Nanobody design against a Planctopirus peptidase A2 domain

The starting nanobody covered a stretch of strand, a neighbouring loop tyrosine and a largely hydrophobic patch on the target, a peptidase A2 domain-containing protein from Planctopirus. All structures and outcomes here were computed, and no binding was ever measured.

Target sequence: MKGYINDRLEPVLPVYLLGNDDRSLRVEAIIDTGCTTYLVLDHGVIQELGLSPIGTGQYLTADGSLAIGDIFQVDVVTEFGRATVEAYGGGTTTLIGMALLAGFSLRMNIFAGGEVVLEALEDI

Starting nanobody: EVKLVESGGGLVQPGGSLRLSCAASGSIILIVSVGWYRQTPGKQRDLVADIYHLGSQNYGDSVKGRFTISRDNTKNTVYLQMNSLKPEDTAVYYCYGERPFSPDYWGQGTQVTVSS

Modelled complex:
Amino acid sequence: MKGYINDRLEPVLPVYLLGNDDRSLRVEAIIDTGCTTYLVLDHGVIQELGLSPIGTGQYLTADGSLAIGDIFQVDVVTEFGRATVEAYGGGTTTLIGMALLAGFSLRMNIFAGGEVVLEALEDI
Amino acid sequence: EVKLVESGGGLVQPGGSLRLSCAASGSIILIVSVGWYRQTPGKQRDLVADIYHLGSQNYGDSVKGRFTISRDNTKNTVYLQMNSLKPEDTAVYYCYGERPFSPDYWGQGTQVTVSS
């Protein structure tokens, strides 16, 4: 999988997300190595995919406090296949967490326009 | 590496109960969905129940209301409580786990037999 470093020095990975009623969206998601879940969906993506909450859950914010968020089910499509995951909703940015990328190497050339490369590792 | 090991199968009379356990070696956080499939000879494996990493659950139609899946992340274990068992529930039950973009994980299977 290939992405790029944007002008804010954020690692972008374009992915396809599948929602309700055969809706699909190409999302320029940000890889967040500090996020250990699978996916966080921004509000706009939730609306465009027609997703409804399937529950609520607690998570830790950056300051260590507990927050409650809606949980959504969504499919992620890449060149490696389709995966169904659960995601917290909210905010203005769709984030890719480390759990989604487990089993990949991540290489980044950290400058605007730099390459982001994910390669599947052999079974370890 | 994650390995899945089932336990708790056996022989039970109709109307009885069993509890299956699936213990994961390694980090269960790498497993987005863990659950149970069952197979009778000559048929495909059918979903019994699964549970996703944030807690959503799915059940096969024939087991809804009778079976309950649960997940204990501190013990890396998933449980299937099977109540009101019927002869039709007789099958090999496989623990199953999936990780995004990777081959699935299967346990060895445990036999459940429901007969008088």

Residues are numbered sequentially along each chain, with no antibody numbering scheme. The binder's CDR1 lay against target Tyr38, its CDR2 gathered around target Glu86, and its CDR3 reached the patch containing target Phe80, Leu100 and Phe104. Every replacement was made in the binder and compared with the current lead, initially the starting design.

Step 1. Replacing tyrosine 52 with lysine, leucine 54 with asparagine and phenylalanine 101 with lysine gave a large predicted loss. The variant could not be placed reliably on the target. In CDR2, Tyr52 had rested on target Thr84 and Glu86, and Leu54 on Ile71, Glu86 and Tyr88. In CDR3, Phe101 had sat among target Val76, Phe80, Leu100 and Phe104. Polar or charged groups probably suited these packing roles poorly, though their separate effects were unknown.

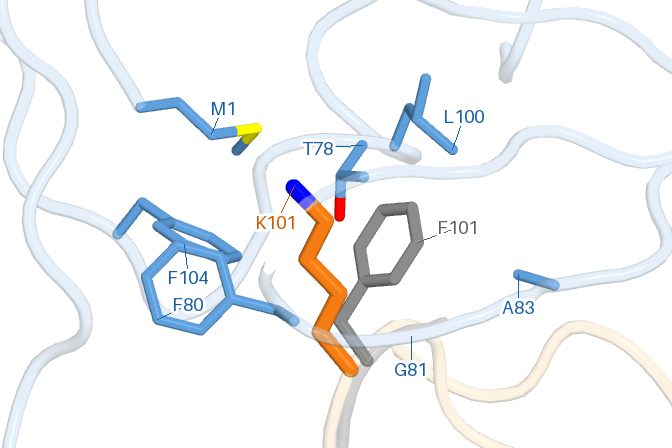
Phenylalanine 101 to lysine near target Phe80, Leu100 and Phe104, with the variant laid onto the earlier pose, the old side chain gray, the new one orange and target residues blue. Here and below, any dashes link polar atoms that lie close in one sampled model; the text counts only contacts that most of the models share.

Step 2. Changing histidine 53 to proline, serine 56 to threonine and proline 100 to valine was predicted to be neutral. Thr56 kept serine's hydrogen bonds to target Glu86 and added contact with target Ile54. Pro53 lost touch with Glu86, and Val100 with target Ala83 and Leu100. Gains and losses may have cancelled, and the variant was not kept.

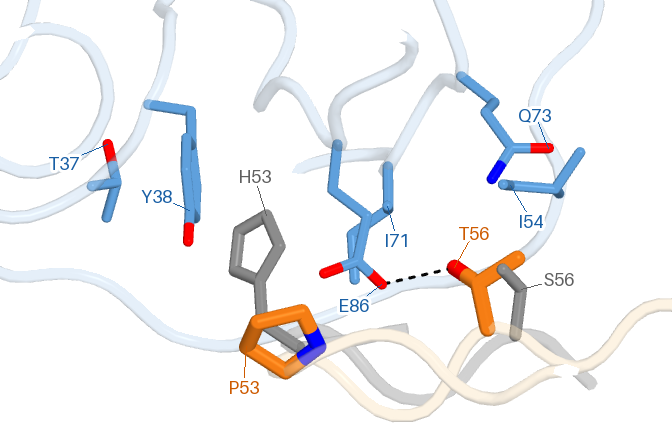
Serine 56 to threonine and histidine 53 to proline, with target Tyr38, Ile54 and Glu86.

Step 3. Isoleucine 31 to leucine with histidine 53 to serine made no real predicted difference, so the current lead stayed. Either side chain at CDR1 position 31 only grazed target Tyr38. Ser53 still leaned on Tyr38 and bonded to target Glu86 through its backbone, suggesting that the histidine ring was dispensable.

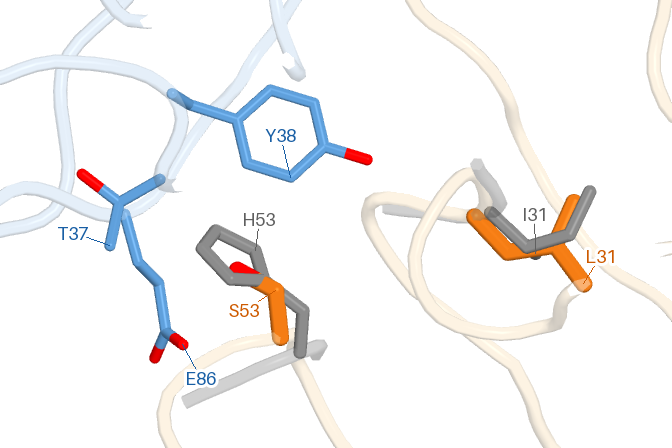
Histidine 53 to serine and isoleucine 31 to leucine, beside target Thr37, Tyr38 and Glu86.

Step 4. The predicted effect of leucine 30 to phenylalanine, glycine 55 to leucine and serine 56 to proline was negative. No dependable pose emerged. Leu30 had been peripheral, but Gly55 and Ser56 had both hydrogen-bonded to target Glu86. Proline has neither a backbone NH nor a hydroxyl, and leucine restricts the backbone more than glycine, so the CDR2 turn may have been disrupted.

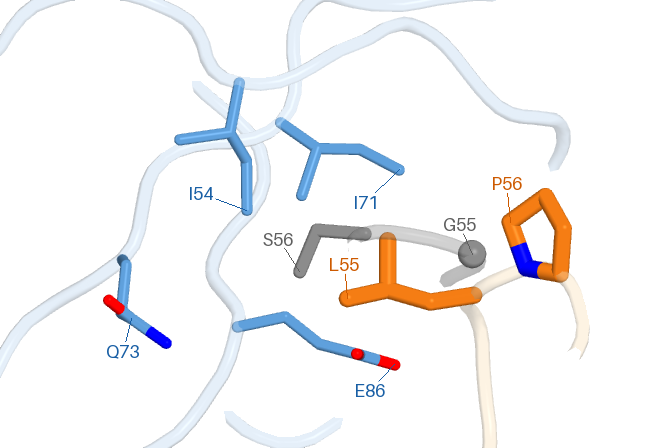
Glycine 55 to leucine and serine 56 to proline, near target Ile54, Gln73 and Glu86.

Step 5. Arginine 99 to histidine, in CDR3, brought a predicted gain and became the current lead. The arginine had only brushed target Ala102, whereas His99 hydrogen-bonded to the backbone of target Leu100 and lay against Leu100 and Phe104. A compact ring with polar nitrogens plausibly suited this hydrophobic spot with an available backbone group. The pose also shifted, bringing binder Pro100 onto target Val76 and loosening binder Val32's contacts.

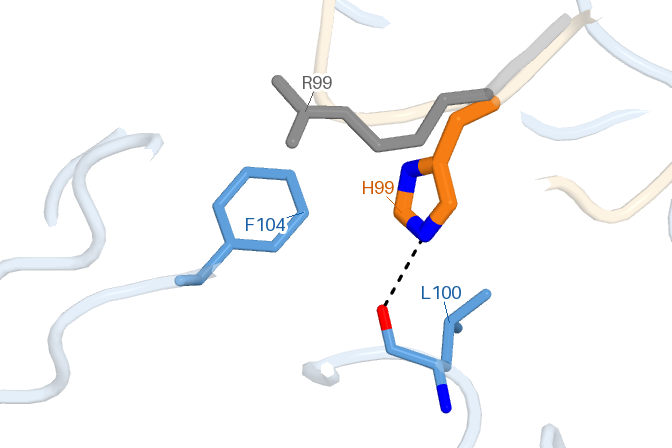
Arginine 99 to histidine beside target Leu100 and Phe104, with the old binder laid onto the new pose.

Step 6. Tyrosine 52 to phenylalanine had a neutral predicted effect and was not adopted. The ring rested on target Thr84 and Glu86 as before, so the hydroxyl appeared to contribute little.

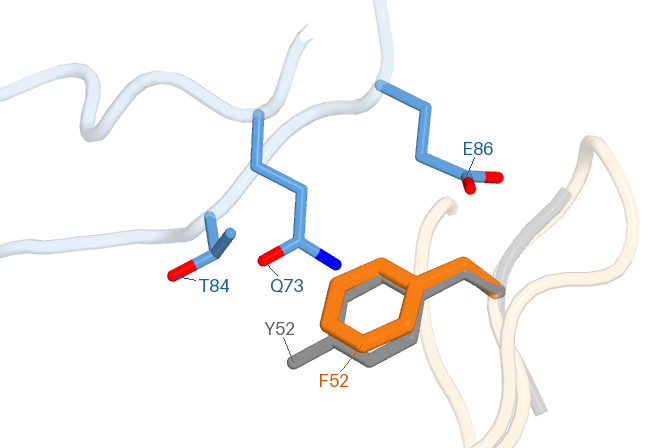
Tyrosine 52 to phenylalanine, with target Gln73, Thr84 and Glu86.

Step 7. Valine 32 to isoleucine, in CDR1, produced neither a predicted gain nor a loss. Valine had contacted target Tyr38, and the longer isoleucine also reached target Val85 and Leu100. The site evidently had room for another carbon, but the added contact earned nothing and valine stayed.

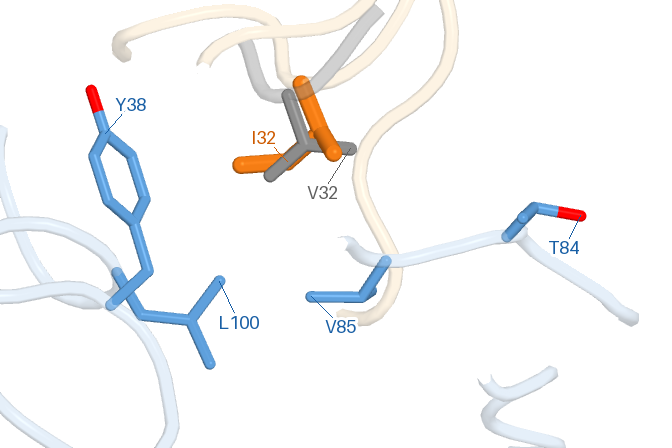
Valine 32 to isoleucine, among target Tyr38, Val85 and Leu100.

Step 8. Serine 102 to asparagine left the prediction essentially unchanged and was set aside. Both short polar side chains merely skimmed target Phe80 and Phe104, with asparagine also approaching target Ala120. Neither seemed able to engage the surface from this CDR3 position.

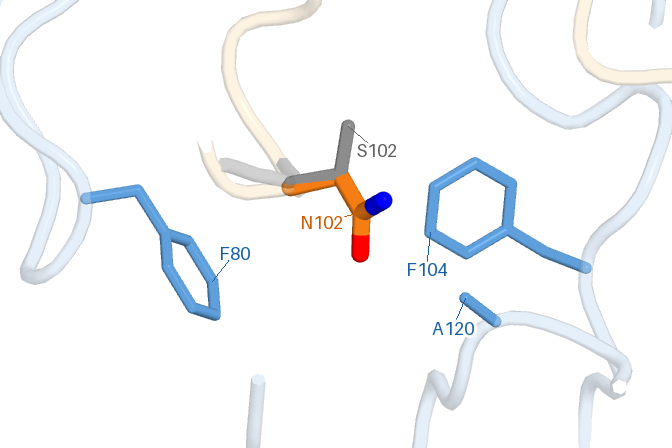
Serine 102 to asparagine, near target Phe80, Phe104 and Ala120.

Step 9. Serine 56 to alanine, glutamate 98 to tyrosine and histidine 99 to threonine together caused a large predicted loss. The binder's placement became uncertain. Alanine removed the hydroxyl that had bonded to target Glu86, threonine removed the ring lying against target Leu100 and Phe104, and tyrosine added bulk where Glu98 had met target Ala83. Any of these could have contributed.

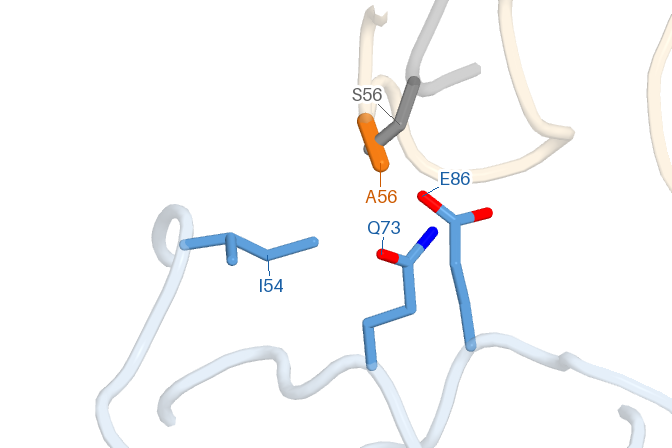
Serine 56 to alanine, with target Ile54, Gln73 and Glu86.

Step 10. For isoleucine 29 to phenylalanine, tyrosine 52 to phenylalanine and glutamate 98 to arginine, the predicted effect was positive. All three entered the current lead. In CDR1, Phe29 rested on target Ala102, where Ile29 had instead made a backbone hydrogen bond to target Tyr38. Arg98 touched target Ala83 as glutamate had, and its positive charge may have suited this acidic target. Phe52 kept its contacts and had been neutral alone, which pointed toward positions 29 and 98 without separating them.

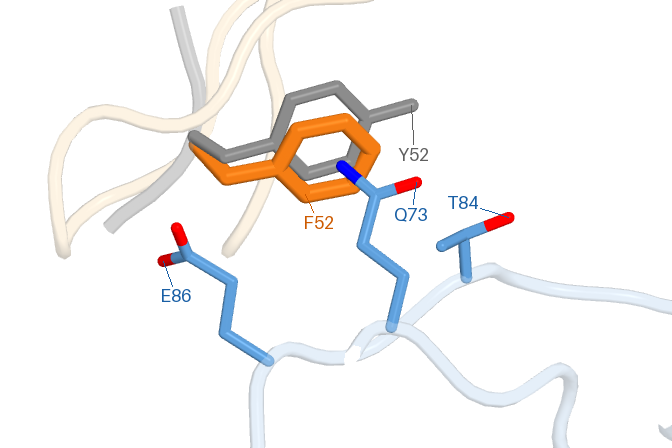
Tyrosine 52 to phenylalanine, against target Thr84 and Glu86, with Gln73 nearby.

Step 11. Leucine 54 to lysine resulted in a predicted loss. Lysine kept the backbone bond to target Glu86 and added a hydrogen bond to target Tyr88, but it left target Ile71, and binder Gly55 lost its bond to Glu86. Leucine's branched hydrophobic fit apparently mattered more than a positive charge near the glutamate.

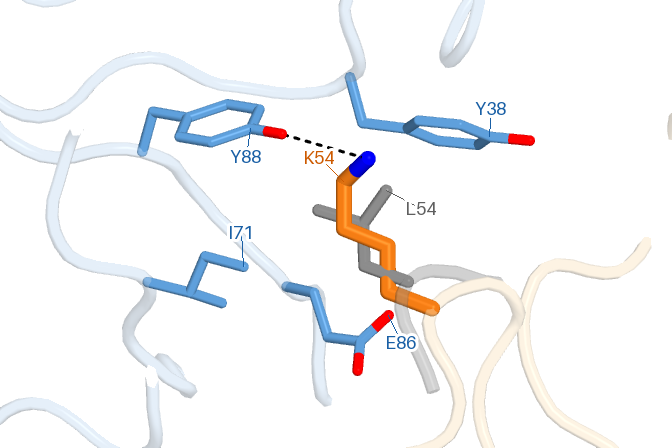
Leucine 54 to lysine, with target Ile71, Glu86 and Tyr88.

Step 12. Histidine 53 to phenylalanine, glycine 55 to proline and arginine 98 to lysine had a negative predicted effect. Phe53 preserved the contacts with target Tyr38 and Glu86. Pro55, lacking a backbone NH, could not repeat glycine's bond to Glu86, and Lys98 drew back from target Ala83. Binder Leu54 also came off target Ile71. A distorted CDR2 turn was a plausible cause, though not an isolated one.

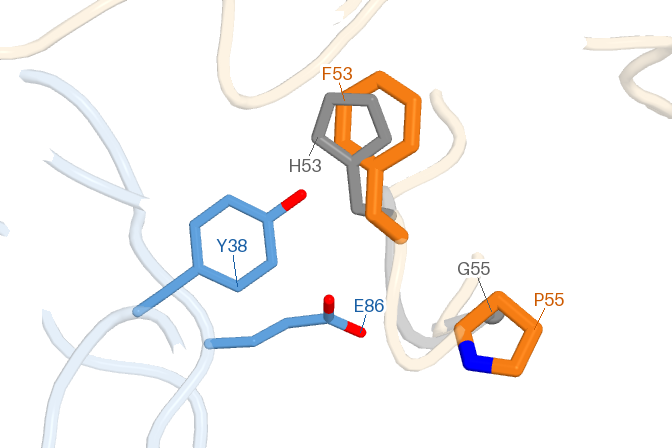
Histidine 53 to phenylalanine and glycine 55 to proline, beside target Tyr38 and Glu86.

Step 13. Leucine 54 to aspartate with serine 56 to threonine led to a large predicted loss. Asp54 gave up target Ile71 and Tyr88 and put a negative charge beside target Glu86. The bonds to Glu86 from binder positions 53 through 56 disappeared, and Thr56 was left just grazing target Gln73. Since threonine had been tolerated in step 2, repulsion from the aspartate was the likelier cause.

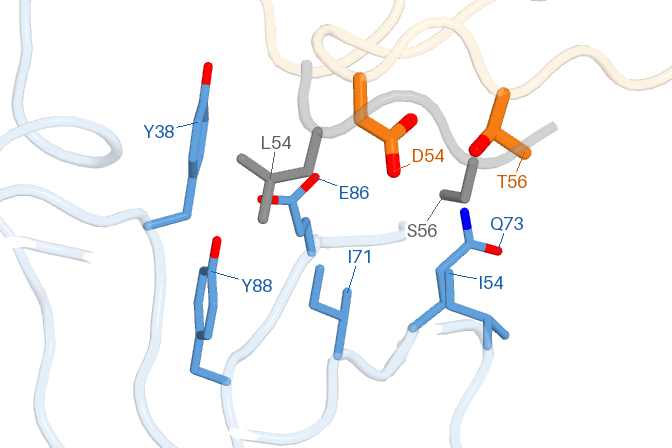
Leucine 54 to aspartate and serine 56 to threonine, with target Ile71, Gln73, Glu86 and Tyr88.

Step 14. Phenylalanine 29 to tyrosine and leucine 54 to tryptophan came out as a predicted loss. Tyr29 extended the contact with target Ala102 to Gly103 and Ile124. Trp54, however, left target Ile71 and Tyr88 for Tyr38, Thr84 and Val85, and the backbone bonds from binder positions 53 and 54 to target Glu86 vanished. The indole may have been too large for leucine's place.

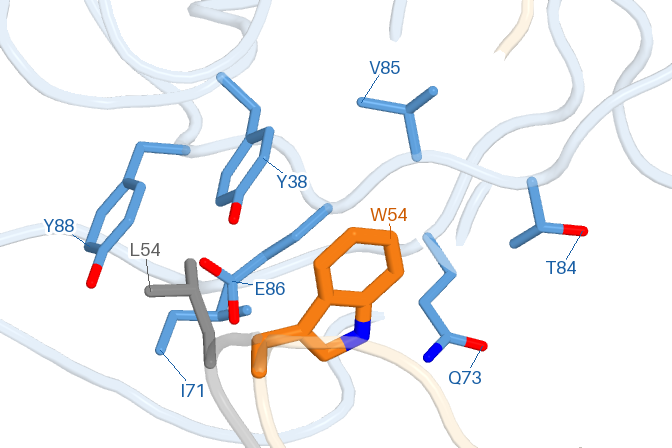
Leucine 54 to tryptophan, among target Tyr38, Ile71, Val85, Glu86 and Tyr88.

Step 15. The predicted effect of serine 56 to glutamine was negative. Serine's side chain had hydrogen-bonded to target Gln73 and Glu86. Glutamine touched target Ile54 and kept the backbone bond to Glu86, but made neither side-chain bond, probably because its polar end reached too far. Binder Gly55 and Asn58 also lost their bonds, to Glu86 and Gln73 respectively.

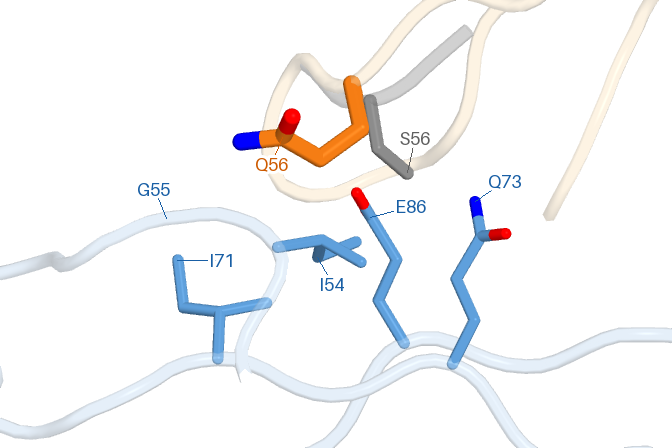
Serine 56 to glutamine, with target Ile54, Gln73 and Glu86.

Step 16. Serine 56 to threonine with serine 102 to arginine yielded a predicted gain, and both joined the current lead. Thr56 retained the hydrogen bonds to target Gln73 and Glu86 while adding contact with target Ile54. Arg102 lay along target Phe104 and bonded to the backbones of target Gly103 and Leu121, which serine had not reached. Both replacements made chemical sense, but neither was tested alone.

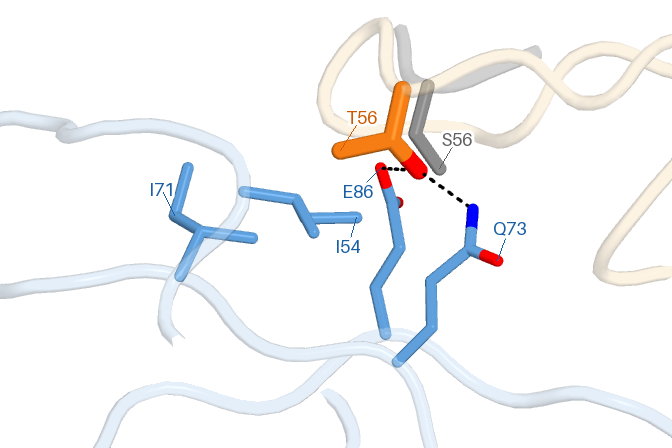
Serine 56 to threonine, with target Ile54, Ile71, Gln73 and Glu86.

Step 17. Histidine 53 to proline and phenylalanine 101 to tyrosine were neutral in the prediction and were not retained. Pro53 stayed against target Tyr38 but lost its hydrogen bonds to Tyr38 and Glu86. Tyr101 remained among target Met1, Thr78, Leu100 and Phe104, without phenylalanine's contacts to Leu13 and Leu118. The pocket seemed to accept either ring, although the contacts did not explain why these losses cost so little.

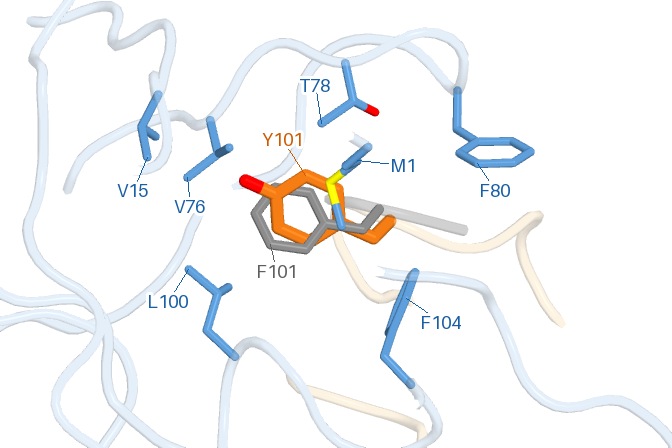
Phenylalanine 101 to tyrosine, among target Met1, Thr78, Leu100 and Phe104.

Step 18. Phenylalanine 52 to histidine plus threonine 56 to asparagine gave a large predicted loss. His52 still met target Thr84 and Glu86 but no longer Gln73. Asn56 kept the backbone bond to Glu86 but lost the hydroxyl's bonds to Gln73 and Glu86, and binder Asn58 also released Gln73. The result echoed glutamine at position 56, although the smaller, more polar ring at 52 may have shared the blame.

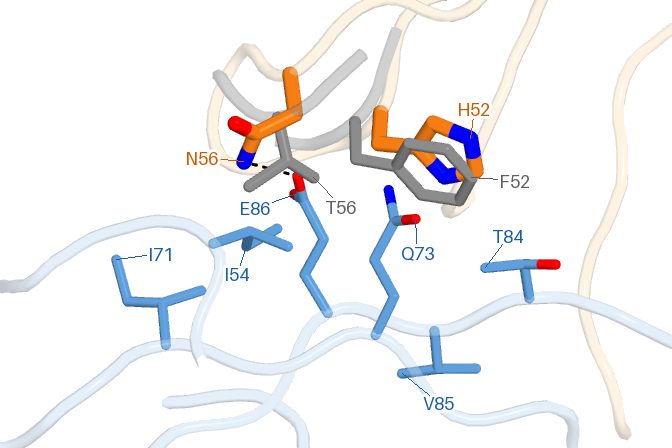
Threonine 56 to asparagine and phenylalanine 52 to histidine, with target Gln73, Thr84 and Glu86.

Step 19. For valine 32 to serine, the predicted effect was strongly negative. Serine traded the contact with target Tyr38 for a hydrogen bond to the backbone of target Thr84. Elsewhere in CDR1, Phe29 left target Ala102 and Ile124, and Ser27 lost its bond to Ile124. Given that isoleucine had been tolerated, a branched hydrophobic side chain here probably helped hold the loop in place.

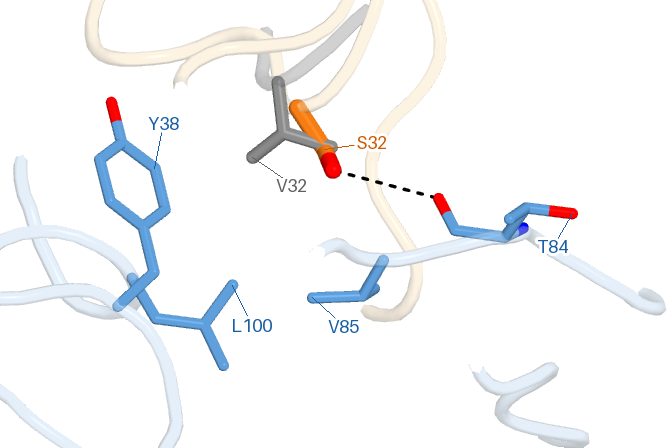
Valine 32 to serine, with target Tyr38, Thr84 and Val85.

The best design overall came from step 16 and carried Phe29, Phe52, Thr56, Arg98, His99 and Arg102. It showed a large predicted gain over the start, and its interface was modelled with confidence.

Final nanobody: EVKLVESGGGLVQPGGSLRLSCAASGSIFLIVSVGWYRQTPGKQRDLVADIFHLGTQNYGDSVKGRFTISRDNTKNTVYLQMNSLKPEDTAVYYCYGRHPFRPDYWGQGTQVTVSS

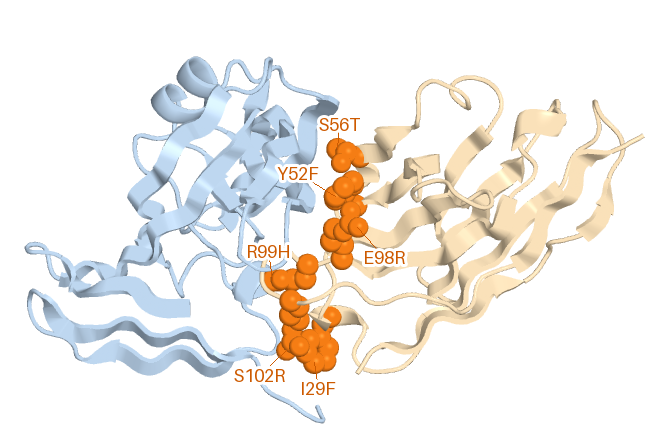
The final complex, with the target pale blue, the binder pale orange and the side chains that differ from the start as orange spheres.

On this target, the predictions favored a CDR2 turn that offered backbone hydrogen bonds to target Glu86. That meant leucine at binder position 54 against target Ile71 and Tyr88, glycine at 55, and serine or threonine at 56 bonding to target Gln73 and Glu86. Phenylalanine or tyrosine served at 52, and position 53 was permissive.

In CDR3, they favored histidine at 99 against target Leu100 and Phe104, and an aromatic ring at 101 in the hydrophobic pocket. In CDR1, they favored valine or isoleucine at 32 against target Tyr38. Phenylalanine at 29 and arginines at 98 and 102 belonged to predicted gains, but only in combinations.

The clearest replacements to avoid were serine at 32, lysine at 54 and glutamine at 56, each a predicted loss alone. Combined replacements also argued against an acidic or bulky residue at 54, proline at 55, and any other loss of the hydroxyl at 56. New contacts were generally not favored when they cost the hydrogen bonds around target Glu86.